The target was a STAS/SEC14 domain-containing protein from Flammeovirgaceae: MKILIAKTEFFEIYVDQELNRLYLANEGMWQSADALRIYVIEVKDSLSYMGSGFSLLLDNSHLLPMSQEVQRKIIFPVTAMIQQAGIGKTAVVLPEEDVAEIMVELNVSRLQKNDKEINSFSTFDEAEFWLDHEITI

The starting design was an 89-residue minibinder with four helices: MLSSERIEKKISFNQKIDEITDKLLEISNDPTVSPEEKKKVKEEARKIVEEVKKFLKDDDDGDIDPKIAEVILYGLDPEEFKIYEKLYN

Folding the sequences together gives this model.
Amino acid sequence: MKILIAKTEFFEIYVDQELNRLYLANEGMWQSADALRIYVIEVKDSLSYMGSGFSLLLDNSHLLPMSQEVQRKIIFPVTAMIQQAGIGKTAVVLPEEDVAEIMVELNVSRLQKNDKEINSFSTFDEAEFWLDHEITI
Amino acid sequence: MLSSERIEKKISFNQKIDEITDKLLEISNDPTVSPEEKKKVKEEARKIVEEVKKFLKDDDDGDIDPKIAEVILYGLDPEEFKIYEKLYN
Repeated sequence: MKILIAKTEFFEIYVDQELNRLYLANEGMWQSADALRIYVIEVKDSLSYMGSGFSLLLDNSHLLPMSQEVQRKIIFPVTAMIQQAGIGKTAVVLPEEDVAEIMVELNVSRLQKNDKEINSFSTFDEAEFWLDHEITI
Repeated sequence: MLSSERIEKKISFNQKIDEITDKLLEISNDPTVSPEEKKKVKEEARKIVEEVKKFLKDDDDGDIDPKIAEVILYGLDPEEFKIYEKLYN
């Protein structure tokens, strides 16, 4: 069962401990690192519910282009924190807006692991289907 | 490829990504940029995506501390990483 951890005008965070899954939904135009510091705090809190090898569904479908300040001060530190928490698979739903889509793809390309541990999708349902069909019989 | 060459390549990709991200933001914010110029910037960005993906498929950090390698890949220097750890621990 998904449990809401946080909801703001810029993001929603849910956890599902039975699936060992973190759900992040990001939206809108992220311009100010000060305004988005709460995202770092809430993601850190949500990670306390996760066990080793947790999966992430990162829904960026409604995300607009973000400033470099937000990238450096919010996104990259959050990405590193998630990686250090022992993440397994990451499914990314790409933004509908084309510049944001490319910026997300640039960020995804930076990850050290090969494509098998992180994949991008056009829809939430495709992303969730891919995560659900891991070896969990 | 040597570990030092892999680090230099990661730094080079970070610089390319930083530069193209600035261009992407410029075309996103400037209504006077032509559709042809926007397409060119987007195509350049997608080439960088493919170059990074191709490089990282075979990437091996070697003897480098994984935390340091990750910080370098994300474009953070060690001073910024210390600040990150202090703020979020």

The site was largely helical. Binder helices 1 and 2 lay against the target's Val99, Ile102 and Leu106, with its Gln68 and Arg110 nearby, while helices 3 and 4 reached the target stretch from Pro77 to Met81. All structures and binding outcomes here came from computation, and none was measured.

## Trial 1: position 21

The edit p.Thr21Gln replaced a helix 1 threonine that rested against target Gln68. It was predicted to boost binding, and the variant became the parent sequence. Gln21 hydrogen-bonded to the target's Gln71, Asn107 and Met103 backbone, and lay along its Met103 and Leu106. The longer side chain probably carried its amide to partners that threonine could not reach.

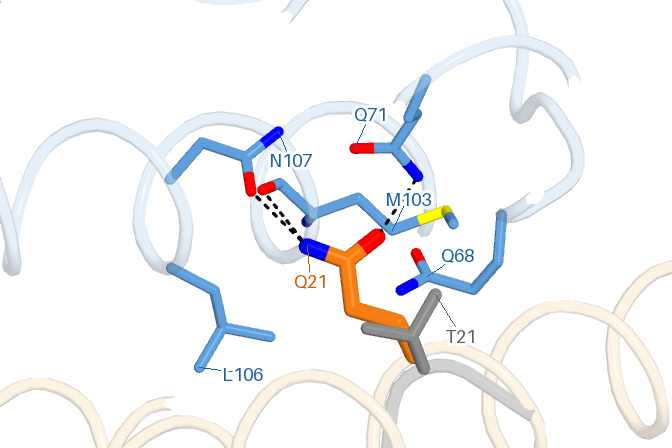
The p.Thr21Gln edit, with the old side chain gray, the new one orange, and target Gln68, Gln71, Met103, Leu106 and Asn107 blue. Throughout, dashed lines are the polar contacts of just the one model drawn; the discussion ignores those that don't recur across predictions.

## Trial 2: positions 14 and 28

Both edits in p.Asn14Gln/p.Ser28Gly fell in helix 1, where Asn14 hydrogen-bonded to target Arg110 and Ser28 touched target Val99. The pair was predicted to be strongly deleterious. No reliable binding arrangement emerged. Glycine may have loosened the helix, or glutamine misplaced the amide.

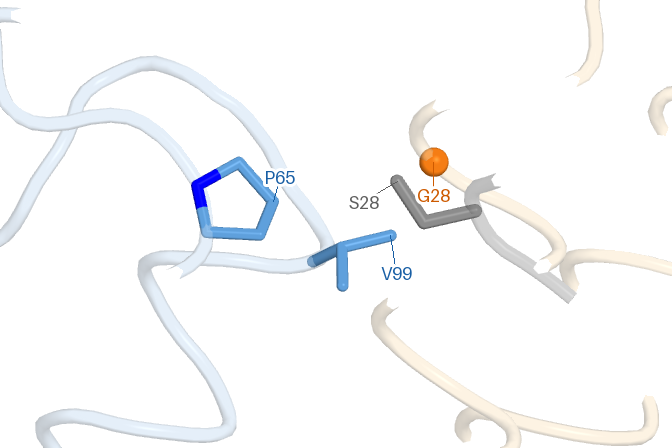
The p.Ser28Gly edit beside target Pro65 and Val99.

## Trial 3: positions 20 and 80

In p.Ile20Val/p.Glu80Asp, Ile20 of helix 1 had met target Leu106, and Glu80 of helix 4 had grazed target Arg72 and Lys73. The changes were predicted to be harmless, without improving on the parent sequence. Val20 still reached Leu106, while Asp80 had no lasting partner, so shortening them apparently sacrificed little.

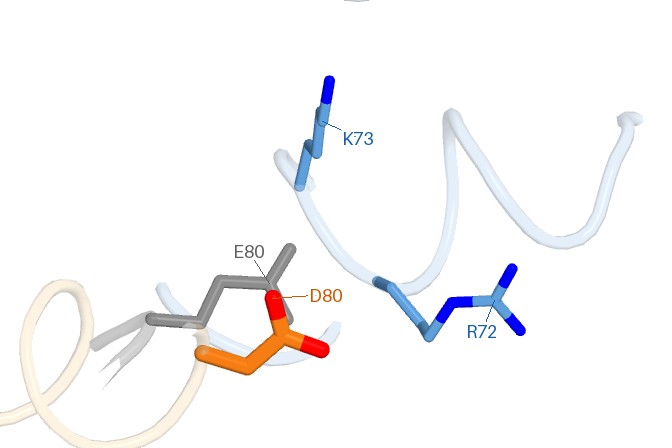
The p.Glu80Asp edit near target Arg72 and Lys73.

## Trial 4: positions 46 and 70

Next came p.Arg46Glu/p.Glu70Asn. Arg46, in helix 2, had touched target Ile102 and formed salt bridges with target Glu101 and Glu105; Glu70, in helix 3, had hydrogen-bonded to target Gln84. The predicted effect was neutral, and neither edit was kept. Both replacements merely brushed the target. Even a charge reversal was tolerated, suggesting those bridges contributed little.

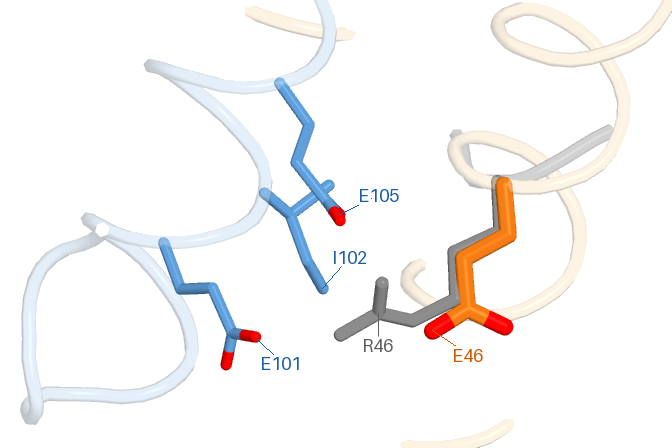
The p.Arg46Glu edit beside target Glu101, Ile102 and Glu105.

## Trial 5: positions 61 and 74

The pair p.Asp61Leu/p.Tyr74Phe altered a loop aspartate, salt-bridged to target Lys113, and a helix 3 tyrosine lying against target Thr79. It was expected to reduce affinity. Phe74 met the target's Phe76, Thr79 and Leu111, but Leu61 found no stable contact. Losing the charge pair may have outweighed the added packing.

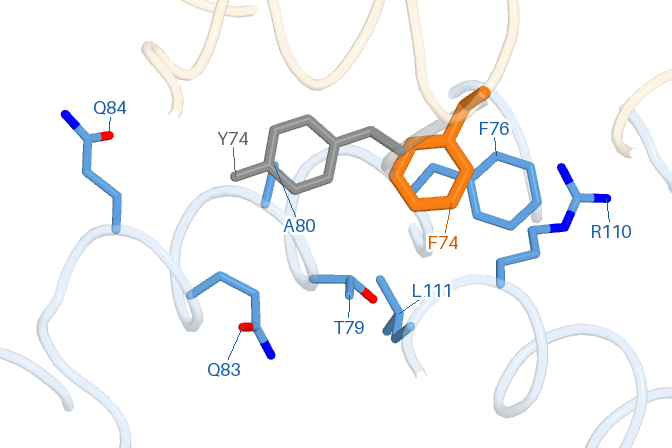
The p.Tyr74Phe edit among target residues including Phe76, Thr79 and Leu111.

## Trial 6: positions 17 and 88

Before p.Ile17Leu/p.Tyr88Phe, Ile17 in helix 1 contacted target Leu106 and Arg110, and Tyr88 in helix 4 contacted target Val40, Ile41 and Lys44. These edits were predicted to diminish binding sharply. The complex could not be modelled with confidence, leaving no contacts to show whether the altered branching or the missing hydroxyl mattered.

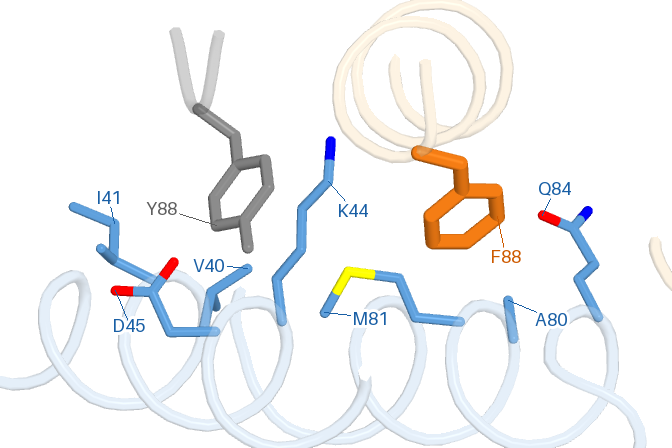
The p.Tyr88Phe edit, overlaid on the earlier pose, near target Val40, Ile41 and Lys44.

## Trial 7: positions 24 and 84

With p.Leu24Tyr/p.Tyr84Lys, two packing residues changed. Leu24, in helix 1, sat against target Val99, Ile102 and Met103. Tyr84, in helix 4, touched target Val40, Lys73 and Pro77 and hydrogen-bonded to the Lys73 backbone. The combination was predicted to be very harmful, and its placement on the target was uncertain. Tyrosine may have crowded a leucine-sized space, and lysine may have suited the partly nonpolar, partly basic patch poorly.

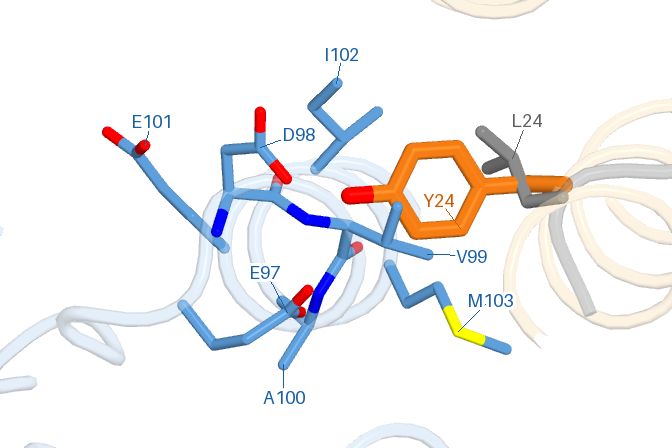
The p.Leu24Tyr edit, superimposed on the earlier pose, near target Val99, Ile102 and Met103.

## Trial 8: positions 14 and 22

In helix 1, p.Asn14His/p.Asp22Tyr replaced the asparagine bonded to target Arg110 and an aspartate skimming target Gln68. Binding was predicted to diminish. His14 touched Arg110 without hydrogen-bonding, and Tyr22 stayed peripheral. Binder Asp18 also lost its salt bridge to target Arg72, so either missing polar link could have contributed.

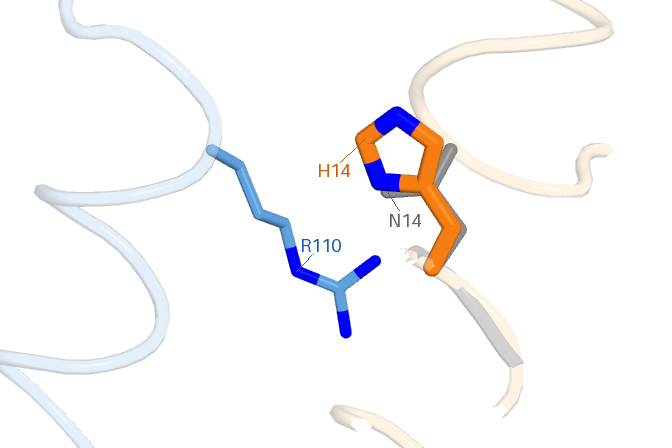
The p.Asn14His edit beside target Arg110.

## Trial 9: positions 25 and 74

For p.Leu25Phe/p.Tyr74Leu, the outgoing residues were Leu25 in helix 1, against the target's Pro65, Met66 and Ser67 loop, and Tyr74, against target Thr79. The pair was expected to enhance affinity, and both edits entered the parent sequence. Phe25 covered the same loop, Leu74 touched target Thr79 and Ala80, and binder Asp59 gained a salt bridge to target Lys113. Better nonpolar fit was plausible at either position, but neither edit was tested alone.

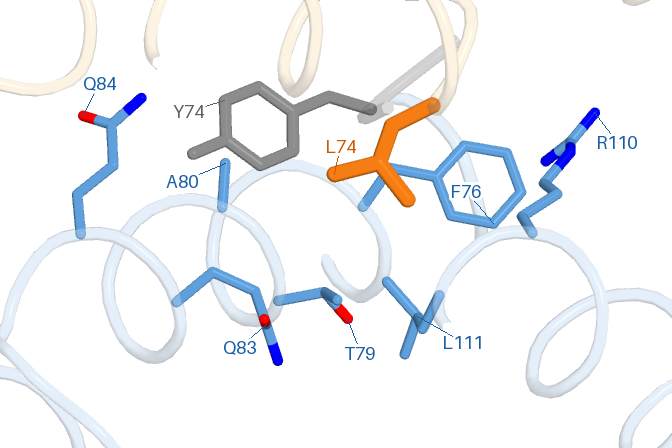
The p.Tyr74Leu edit among target residues including Phe76, Thr79 and Ala80.

## Trial 10: positions 48 and 84

The edits p.Ile48His/p.Tyr84Gln removed a helix 2 isoleucine against target Leu106 and the tyrosine against target Lys73 and Pro77. They were predicted to be deleterious. His48 scarcely reached Leu106, while Gln84 hydrogen-bonded to the target backbone at Arg72 and Lys73. Those bonds apparently could not offset the reduced packing and the loss of both salt bridges to target Lys113.

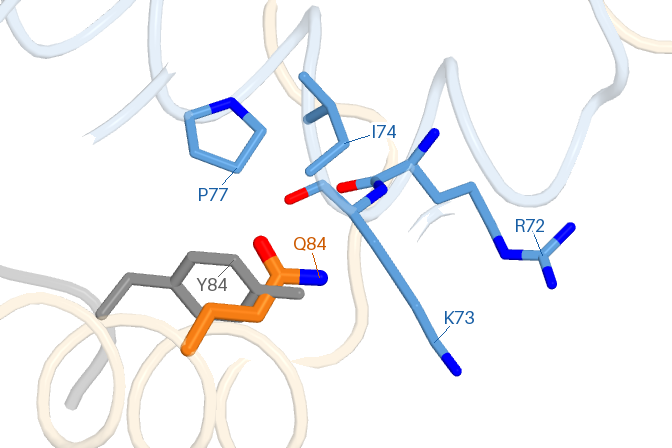
The p.Tyr84Gln edit near target Arg72, Lys73 and Pro77.

## Trial 11: position 21

On its own, p.Gln21Tyr replaced the glutamine that touched target Gln68, Met103 and Leu106 and hydrogen-bonded to target Asn107 and the Met103 backbone. A large reduction in affinity was expected. Tyr21 bonded to target Gln71 but lost both of those hydrogen bonds and the Leu106 contact. A rigid ring probably could not imitate an amide that both donates and accepts bonds.

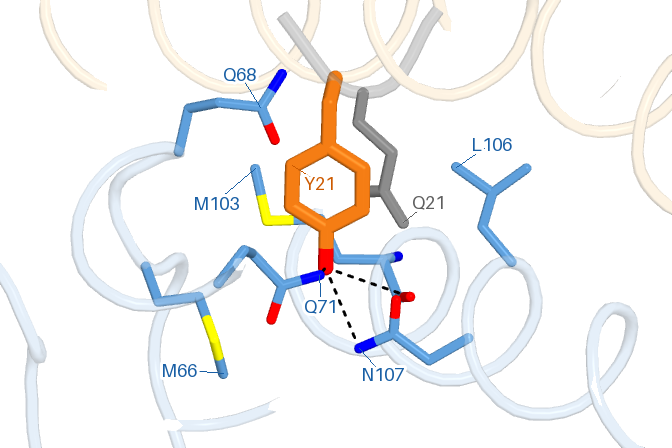
The p.Gln21Tyr edit among target residues including Gln71, Met103, Leu106 and Asn107.

## Trial 12: positions 71 and 74

In helix 3, p.Val71Asp/p.Leu74Glu changed a valine grazing target Ala80 and Gln84 and the leucine against target Thr79 and Ala80. This was predicted to be severely harmful. The binder shifted, and neither acid held a contact. Carboxylates are costly to strip of water, which likely disfavored this largely nonpolar surface.

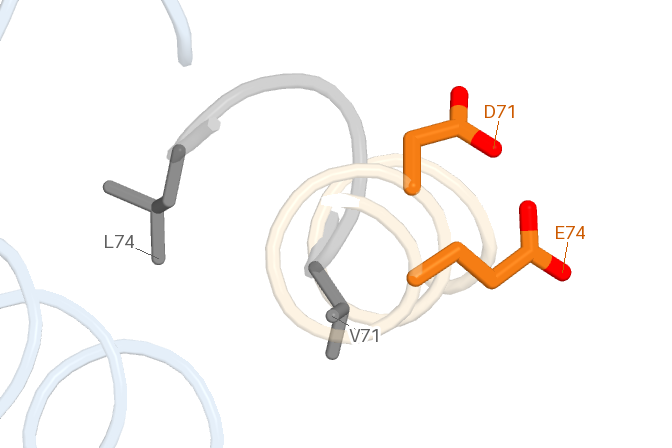
The p.Val71Asp and p.Leu74Glu edits, with the old binder laid onto the new pose and no target residue close enough to draw.

## Trial 13: position 73

The single edit p.Leu73Ala trimmed a helix 3 leucine that only brushed target Arg110 and Lys113. It was predicted to be neutral, and the parent sequence stayed. Ala73 lightly touched target Arg110 and Leu111, suggesting the larger side chain had been dispensable.

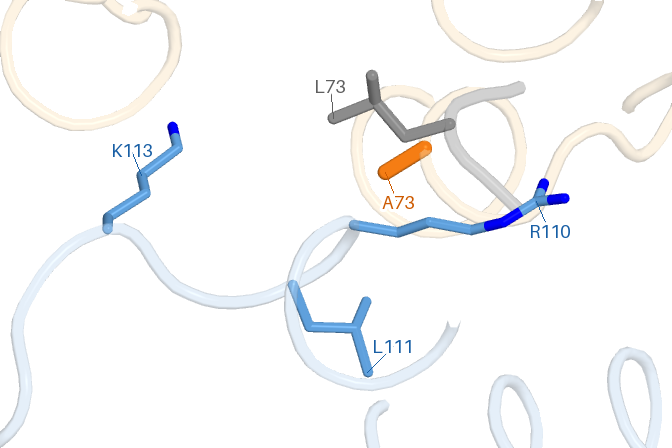
The p.Leu73Ala edit near target Arg110, Leu111 and Lys113.

## Trial 14: positions 46 and 76

In p.Arg46Pro/p.Leu76Ile, Arg46 had engaged target Ile102 and Glu105, and Leu76, in a loop, had covered target Phe76 and Pro77. The pair was predicted to diminish binding. Pro46 lost contact, and Ile76 retained only Phe76. Since glutamate had been tolerated at 46, proline's disruption of helix 2 or the poorer loop packing seemed likelier causes than the missing charge.

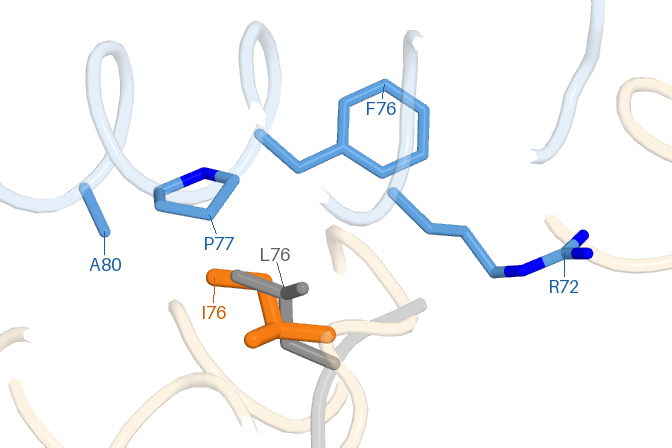
The p.Leu76Ile edit near target Phe76 and Pro77.

## Trial 15: positions 52 and 53

The helix 2 edits p.Val52Ile/p.Lys53Arg replaced a valine against target Ser109 and a lysine just reaching target Gln112. They were predicted to be beneficial, and both were carried forward. Ile52 spanned target Leu106, Ser109 and Arg110, whereas Arg53 had no consistent partner. Isoleucine's extra carbon may have filled a gap, although its effect was not isolated.

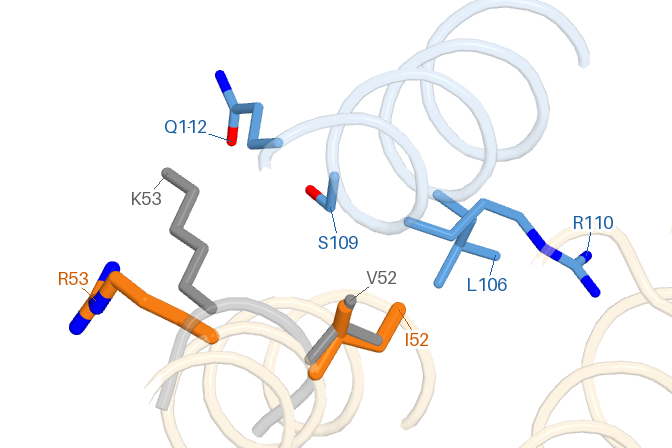
The p.Val52Ile and p.Lys53Arg edits beside target Leu106, Ser109, Arg110 and Gln112.

## Trial 16: positions 10 and 73

Before p.Lys10Met/p.Leu73Gln, Lys10 in helix 1 had no regular target contact, and the backbone of Leu73 hydrogen-bonded to target Arg110. The edits were expected to reduce affinity. Met10 remained unengaged, while Gln73 kept that bond and added another to the Arg110 backbone. These local contacts did not explain the decline, though some packing elsewhere was lost.

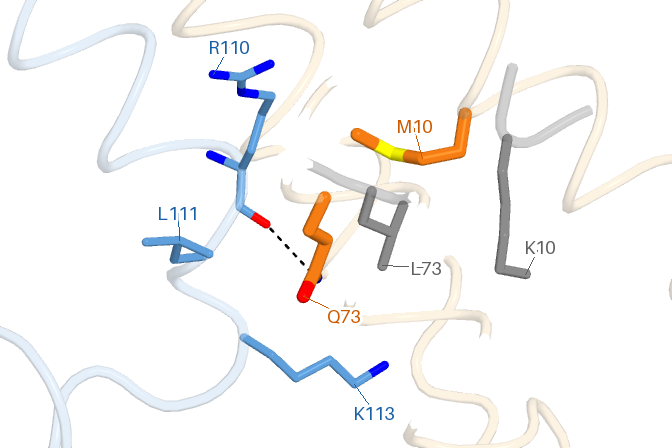
The p.Lys10Met and p.Leu73Gln edits, with target Arg110, Leu111 and Lys113.

## Trial 17: position 77

The edit p.Asp77Asn removed the charge from a loop residue with no lasting target contact. It was predicted to be highly deleterious. Asn77 was equally detached, but binder Asn14 lost its bond to target Arg110, and packing around target Lys113 thinned. The cause was unclear; aspartate may have stabilized the start of helix 4.

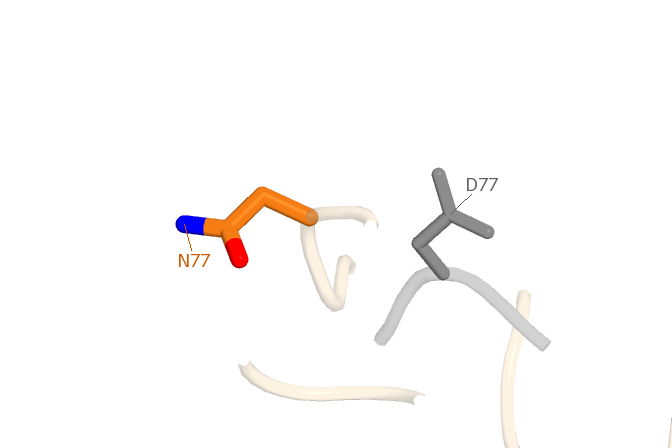
The p.Asp77Asn edit, with the old binder overlaid on the new pose and no target residue within drawing range.

## Trial 18: position 21

With p.Gln21Val, a short nonpolar side chain replaced the glutamine bonded to target Asn107 and the Met103 backbone. Binding was predicted to diminish greatly. Val21 touched only target Gln68, as threonine had. Together with the tyrosine result, this suggested a need for both glutamine's reach and its amide.

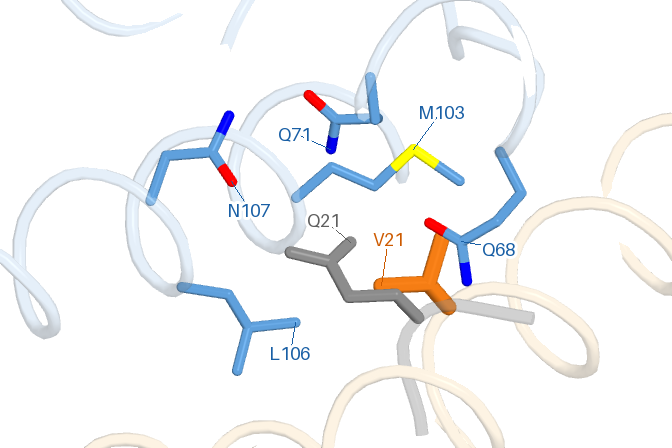
The p.Gln21Val edit among target residues including Gln68, Met103 and Asn107.

## What this target wanted

The best design came from trial 15 and carried p.Thr21Gln/p.Leu25Phe/p.Val52Ile/p.Lys53Arg/p.Tyr74Leu. It was expected to enhance affinity greatly over the start, with a confidently modelled interface.

Its sequence was: MLSSERIEKKISFNQKIDEIQDKLFEISNDPTVSPEEKKKVKEEARKIVEEIRKFLKDDDDGDIDPKIAEVILLGLDPEEFKIYEKLYN

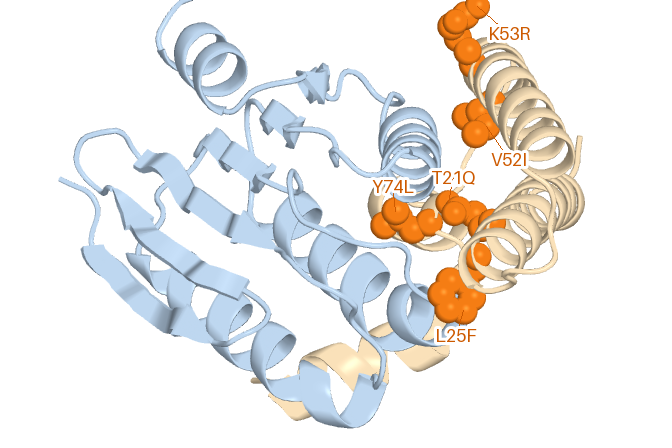
The final complex, with the target pale blue, the binder pale orange and side chains that differ from the start as orange spheres.

The predictions most clearly favored glutamine at binder position 21, bonding to the target's Asn107 and Met103 backbone. Around it they favored aliphatic side chains at 20, 24, 48 and 52, covering target Val99 through Leu106, and Phe25 against the target's Pro65 loop. The second patch, around target Pro77 and Ala80 and out to Val40, suited binder Leu74, Leu76, Tyr84 and Tyr88. At the edges, the preferred designs kept Asn14 and Ile17 against target Arg110, Asp18 against target Arg72, and Asp59 and Asp61 against target Lys113. Most of this evidence came from paired edits and was therefore less certain.

The predictions argued against tyrosine or valine at binder position 21 and against replacing Asp77 with asparagine, despite its lack of target contact. More tentatively, they disfavored acids at 71 and 74, polar replacements at 48 and 84, extra bulk at 24, and glycine or proline within the contacting helices.